Side-chain replacements in a minibinder against an AdoMet_MTases domain containing protein

The target was an AdoMet_MTases domain containing protein: MERYTEEKFLQTELEMGISLDNPAFMDLAKNTLKTIQDLEVKSIIDYGAGVGAYSKAAIELGYEVYSFDIYKAHRDYMISKIPEIKLTDKLFKVDLLMFIETAEHMTDKEINKVIKETKPNYILFSSTSEKVPEWDEVWGHINIKEQHEWDSFFKGYTKLRDNHLPTSWSKIYKKI

The starting design was a 64-residue minibinder: NKEEQIKIIKKILKELKEKLKITTDPLNRSRVNFAIDQAKLFLKKNGSDIPFMYIRRLYRGIMQ

Folding the sequences together gives this model.
């Protein structure tokens, strides 16, 4: 089966309820961002922002948010649906890197480049740890690691918290 | 097998609804509600647009 185009990827996300119009998904995004309010964070890059739910939630909570996504379909969707969105095509130093359900689409080298360029004090991270071959091929999952492998992957960071996001596990890593 | 998947999702949905009754943390309630929403969508569409394994992943993460 062939990998989804970026337009099909977006359409499928919306049909699955990964959507700004789904109250259950937006409540999840908002409650996720509430869990980081005790951290010393002002600036955020949302890397792989997708439909923009976590970016929108963070903006509503008063964070300075810059949203990055390689898919034009996602960028167009966010511009049309989130008037307050600030898209970026450049990476720079921020307090928090949001790296939610994105790393599994990237090589280790690409991930390390993002971290090197953003130099974040904190990383809010979620990824898939289970291989589902028929699913993974269609969604373009090329980098699937076990949780403990992700913990070891982020050199210069230590795990601060576990289990913050919906689809399985998530973690907050803090710069050593 | 679609019939087996539907039976499993119906059981998952029932268990998630029970889990919600005892879940008080706002984030965890949001996780359970989203999983319930996904299971209901799967059943409404006879499973055609929501991957079975995605719902199982949500369920496993919640029930651990």
């Amino acid at each position: 089966m062939e990998r989804y185009t970026e337009e099909k990827f977006l359409q499928t996300e919306l049909e699955m309820g990964i959507s700004l119009d789904n109250p259950a998904f937006m409540d999840l995004a908002k409650n996720t961002l509430k869990t980081i309010q005790d951290l010393e964070v002002k600036s955020i890059i949302d890397y792989g922002a997708g439909v923009g739910a976590y970016s929108k939630a963070a903006i509503e909570l008063g964070y300075e948010v810059y949203s990055f996504d390689i898919y034009k379909a996602h960028r167009d969707y966010m511009i049309s649906k989130i008037p307050e969105i600030k898209l970026t095509d450049k990476l720079f130093k921020v307090d928090l890197l949001m790296f939610i359900e994105t790393a599994e689409h990237m090589t280790d080298k690409e991930i390390n480049k993002v971290i090197k360029e953003t130099k974040p004090n904190y990383i809010l991270f979620s990824s898939t740890s289970e291989k589902v071959p028929e699913w993974d091929e269609v969604w373009g999952h090329i980098n699937i690691k076990e949780q403990h492998e992700w913990d070891s992957f982020f050199k210069g960071y230590t795990k601060l918290r576990d289990n913050h996001l919906p689809t399985s596990w998530s973690k907050i890593y803090k710069k050593i | 097998n679609k019939e087996e998947q539907i039976k499993i999702i119906k059981k998952i949905l029932k268990e998630l609804k029970e889990k919600l009754k005892i879940t008080t943390d706002p984030l965890n309630r949001s996780r359970v509600n989203f999983a319930i929403d996904q299971a209901k969508l799967f059943l409404k569409k006879n499973g055609s647009d929501i991957p079975f394994m995605y719902i199982r992943r949500l369920y496993r993460g919640i029930m651990q």

Nothing was measured at the bench; all structures and effects on binding were a model's predictions.

1. S30I made the modelled interaction much weaker than that of the starting design, which remained the running best. S30, on the binder's second helix, had rested against target L28 and hydrogen-bonded to target N31. Isoleucine removed the hydroxyl and added branched bulk that may have crowded the site, but the candidate could not be placed reliably enough to tell.

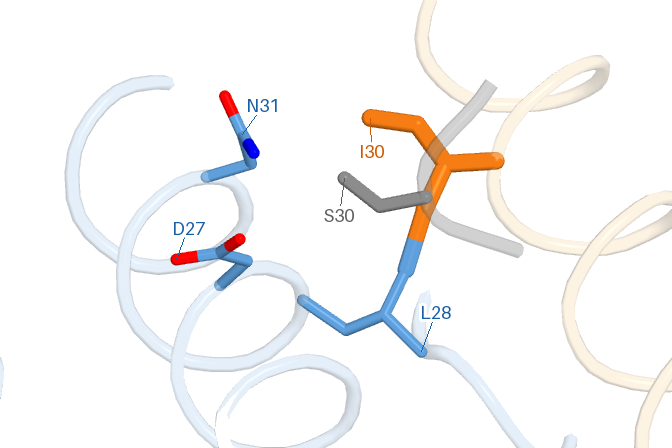
S30I beside target D27, L28 and N31, with the old side chain in gray, the new one in orange and target residues in blue. Here and below, any dashes link polar atoms that lie close in one sampled model; a bond that most other predictions lack is treated as absent in the text.

2. S30H/R57S was computed to be strongly unfavorable and was dropped. It put a ring in place of the small S30 and shortened R57, on the third helix, which had hydrogen-bonded to target T128. No dependable binding arrangement emerged, and either replacement could have been responsible.

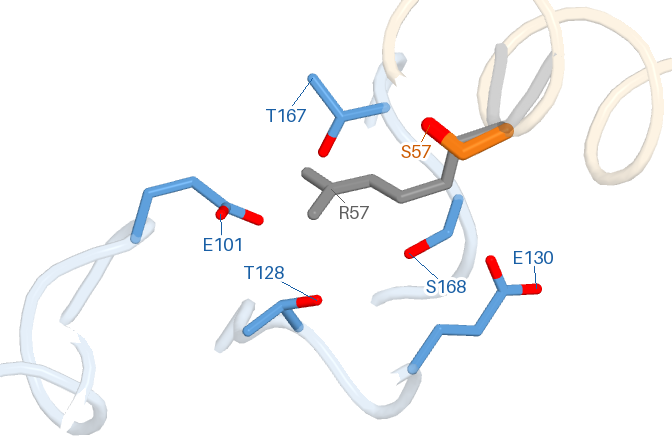
R57S, overlaid on the earlier design's pose, near target E101, T128 and E130.

3. With F34H, the predicted interaction weakened sharply. Binder F34, on the second helix, had lain against target A24, F25 and L28. The candidate's position was uncertain, but a smaller, polar ring was probably a poor match for that hydrophobic patch.

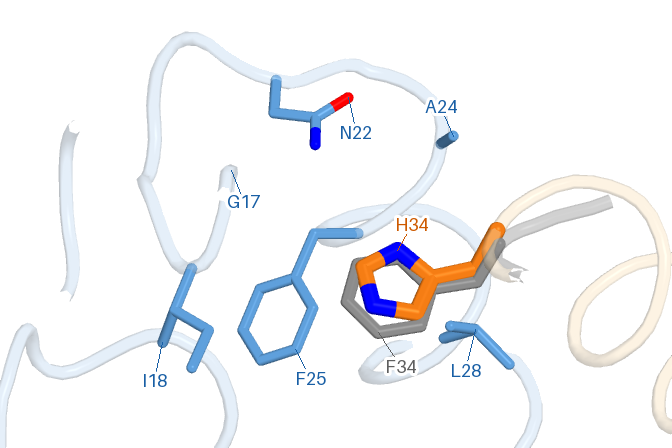
F34H among target G17, N22, A24, F25 and L28.

4. R31F strengthened the modelled interaction and became the running best. On the second helix, R31 had touched target L165 and hydrogen-bonded to the backbone of L165 and S168. Phenylalanine gave up those bonds and settled against target L28, L165 and W169, suggesting that covering these nonpolar side chains repaid the loss. Binder R57 also gained packing against target T128.

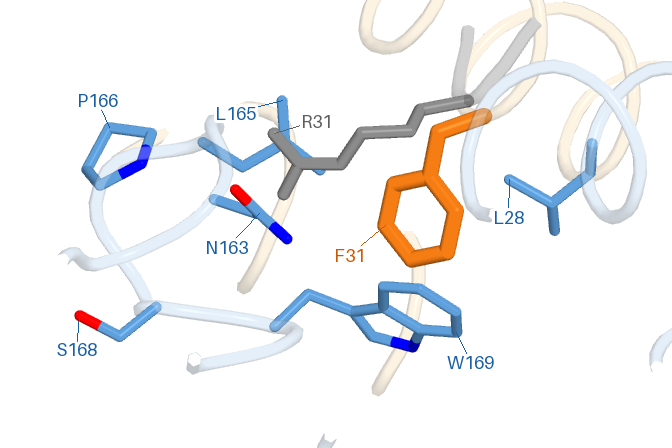
R31F with target L28, L165, S168 and W169.

5. For F34Y, the computed effect was very unfavorable. The only addition was a hydroxyl on the ring that had faced target A24, F25 and L28, yet the binder no longer had a well-defined placement. The patch may have offered that group neither room nor a hydrogen-bonding partner.

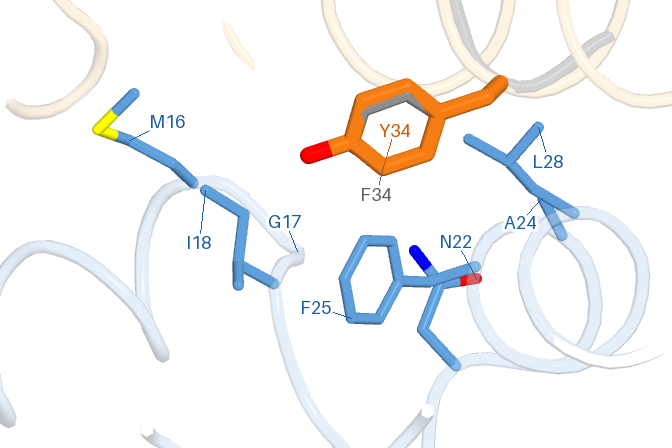
F34Y, superposed on the earlier design's pose, near target A24, F25 and L28.

6. F34R/R60F left the modelled interaction far weaker. It brought a charge to the hydrophobic patch at target A24, F25 and L28, and removed the salt bridge from R60, on the binder's third helix, to target E130. Both were plausible costs, but they were not separated, and the predicted complex was too uncertain to show new contacts.

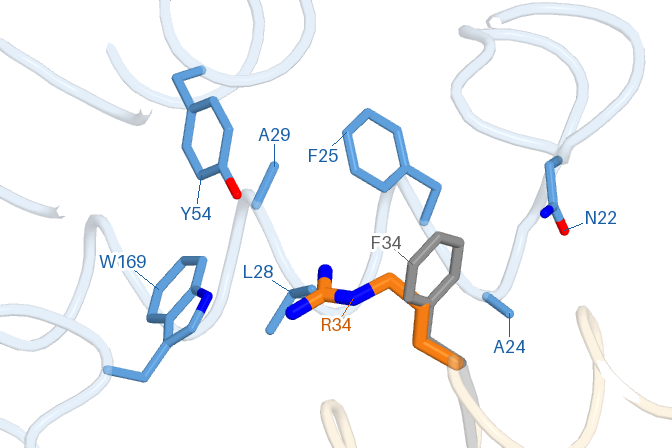
F34R, overlaid on the earlier design's pose, near target A24, F25, L28 and W169.

7. P51Q was computed to be favorable and joined R31F in the running best. P51, on the third helix, had leaned on target M16, whereas glutamine only grazed E15 and M16. Elsewhere, binder F34 reached target G17 and binder Y54 reached target W135, while binder L41 and M53 lost target M16 and V132, respectively. Removing proline may have let the helix settle differently; the glutamine's own contacts did not explain the gain.

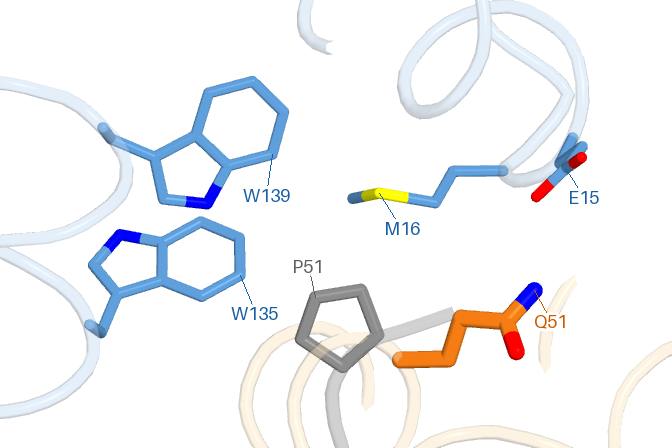
P51Q beside target E15, M16 and W135.

8. S30A/F31R left the modelled interaction about the same and was not kept. Binder S30 had by now been lying against target D27 and L28, and alanine touched L28 and N31. The restored arginine lost target L28 and W169, but met H164 and hydrogen-bonded to the L165 backbone. Since phenylalanine had helped earlier, either alanine compensated for its loss or the advantage had shrunk after P51Q.

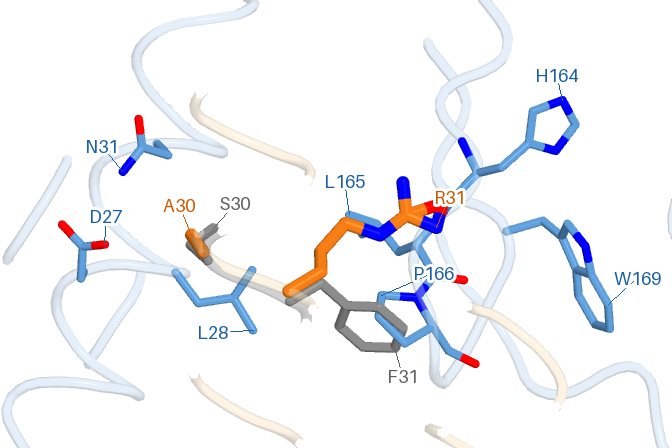
S30A/F31R with target D27, L28, N31, H164, L165 and W169.

9. S30T greatly weakened the predicted interaction. Threonine kept serine's contacts with target D27 and L28 and added a hydrogen bond to N31, so its own contacts did not account for the result. Nearby, however, binder L27 lost target T32 and binder F34 lost target G17. Taken with S30I, this suggested that a branch close to the backbone disturbed the seating of the second helix.

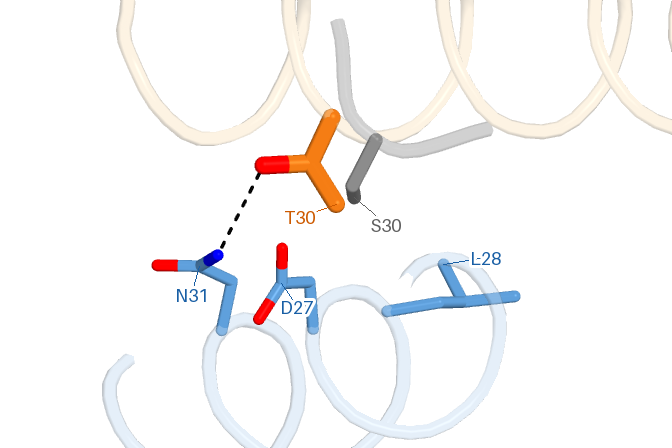
S30T next to target D27, L28 and N31.

10. L27D/I62T came out as strongly unfavorable in the computation. Binder L27, on the second helix, had fitted against target N31, T32 and N163, and aspartate traded all of these for L165. On the third helix, I62 had just brushed target P166, and threonine made no lasting contact. Putting a charge in place of the well-packed leucine seemed the likelier cost, though neither replacement was tried alone.

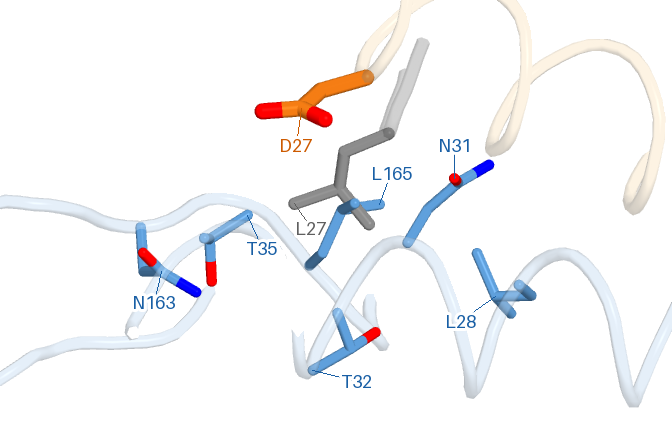
L27D among target N31, T32, N163 and L165.

11. With L27M, the modelled interaction got weaker. Methionine stayed against target N31 and T32 but lost N163, and binder F34 slipped away from target G17. Added contacts with target M16 and W135 elsewhere did not make up the difference. Hydrophobicity alone was apparently insufficient, and leucine's compact shape probably fitted better than a flexible chain.

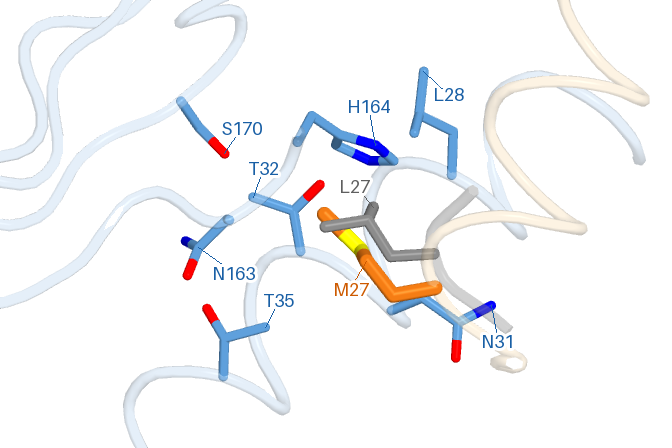
L27M with target N31, T32, T35 and N163.

12. F34W produced a much weaker computed interaction. Tryptophan retained target G17, A24 and F25, reached N22 and hydrogen-bonded to the M16 backbone. Its neighbors fared worse: binder D37 lost its hydrogen bond to target N22, and binder L27 and S30 lost target T32 and L28, respectively. The larger ring appeared to make room for itself by shifting the helix.

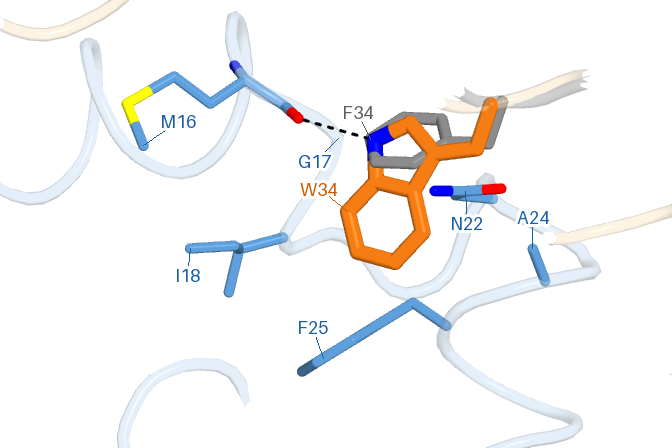
F34W near target M16, G17, N22, A24 and F25, with the old binder superposed on the new pose.

13. K45H made no appreciable difference to predicted binding, and the running best kept lysine. Neither side chain at this second-helix position held a persistent contact with the target, which was consistent with the neutral result.

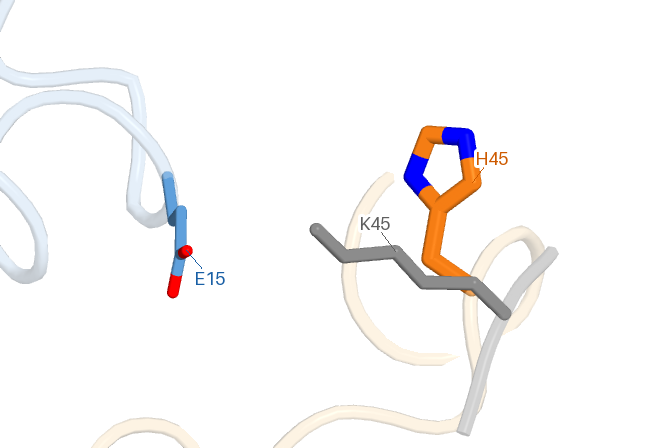
K45H shown with target E15.

14. N28Q/Q38R made the modelled interaction stronger, and both second-helix replacements entered the running best. Binder N28 had hydrogen-bonded to the backbone of target H164 and L165; glutamine kept the H164 bond and lay against both residues. Arginine at binder position 38 gave up a hydrogen bond to the target M16 backbone, but stayed against M16 and extended to G17. Binder S48 also gained a hydrogen bond to target E15, while binder I50 and Q51 met target T12 and E15, respectively. The broader contact may have helped, but neither replacement could be credited alone.

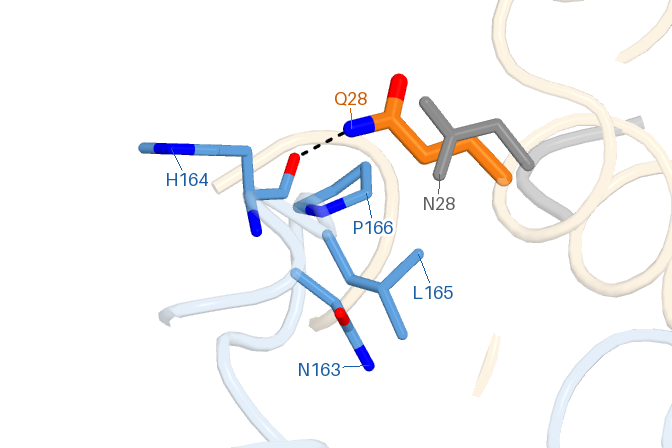
N28Q beside target N163, H164, L165 and P166.

15. I6R was computed to be roughly neutral and was not carried forward. Position 6 lay on the binder's first helix, where neither residue steadily engaged the target. Binder S48 lost its hydrogen bond to target E15 and binder Q51 its packing there, suggesting that those contacts contributed little.

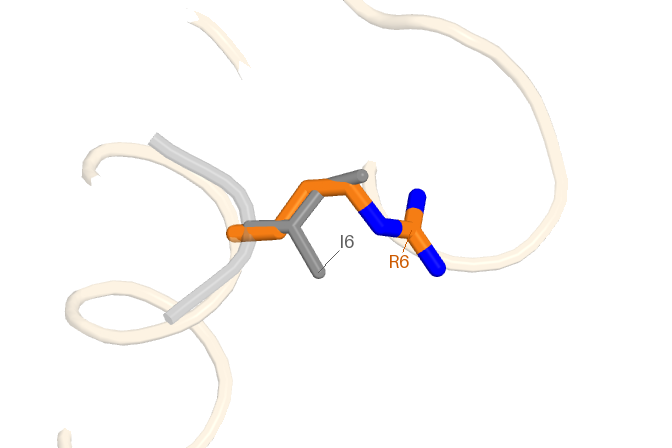
I6R, with no target residue near enough to be drawn.

16. F34L/R60L weakened the modelled interaction and was set aside. Leucine at binder position 34 kept target A24 and F25 but missed G17, and binder D37 lost its hydrogen bond to target N22. Leucine at position 60 only skimmed target E130, where arginine had formed a salt bridge. The smaller hydrophobic group, the missing charge or both could have been responsible.

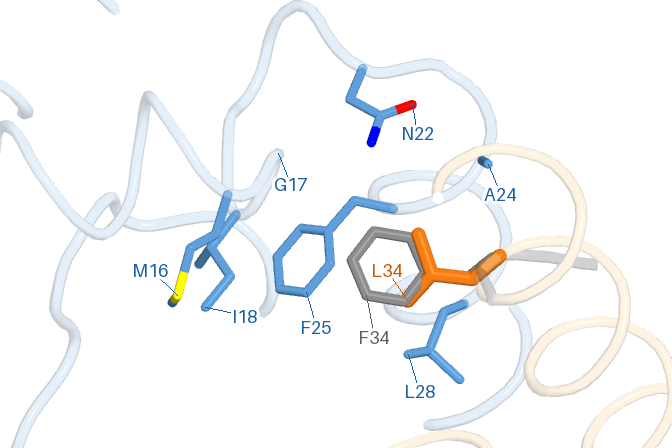
F34L among target G17, N22, A24 and F25.

The overall best was candidate 14, carrying N28Q/R31F/Q38R/P51Q. Its interface was predicted with confidence, and its modelled interaction was far stronger than that of the starting design.

Its sequence was: NKEEQIKIIKKILKELKEKLKITTDPLQRSFVNFAIDRAKLFLKKNGSDIQFMYIRRLYRGIMQ

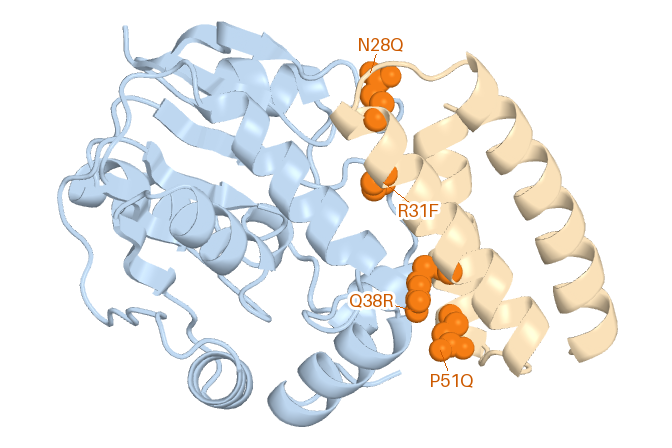
The whole final complex, with the target in pale blue, the binder in pale orange and side chains that differ from the start as orange spheres.

The predictions favored a closely fitted second helix. Binder position 34 did best with phenylalanine against target G17, A24 and F25, and position 27 with leucine against target N31, T32 and N163. Position 30 suited a small residue beside target L28 and N31: serine, or possibly alanine. At position 31, phenylalanine against target L28 and W169 improved on arginine when changed alone. Binder Q28, at target H164 and L165, and binder R38, at target M16 and G17, were favored as a pair.

On the third helix, the predictions preferred glutamine to proline at position 51, beside target E15, while binder I50, M53 and Y54 gathered around target W135. The best design also retained polar links from binder D37 to target N22, from binder R57 to target T128 and E130, and from binder R60 to target E130, although none was tested alone. The replacements to avoid, by these predictions, were polar or larger rings at binder position 34, branched side chains at 30, and methionine and probably a negative charge at 27, even where the new residue made extra contacts.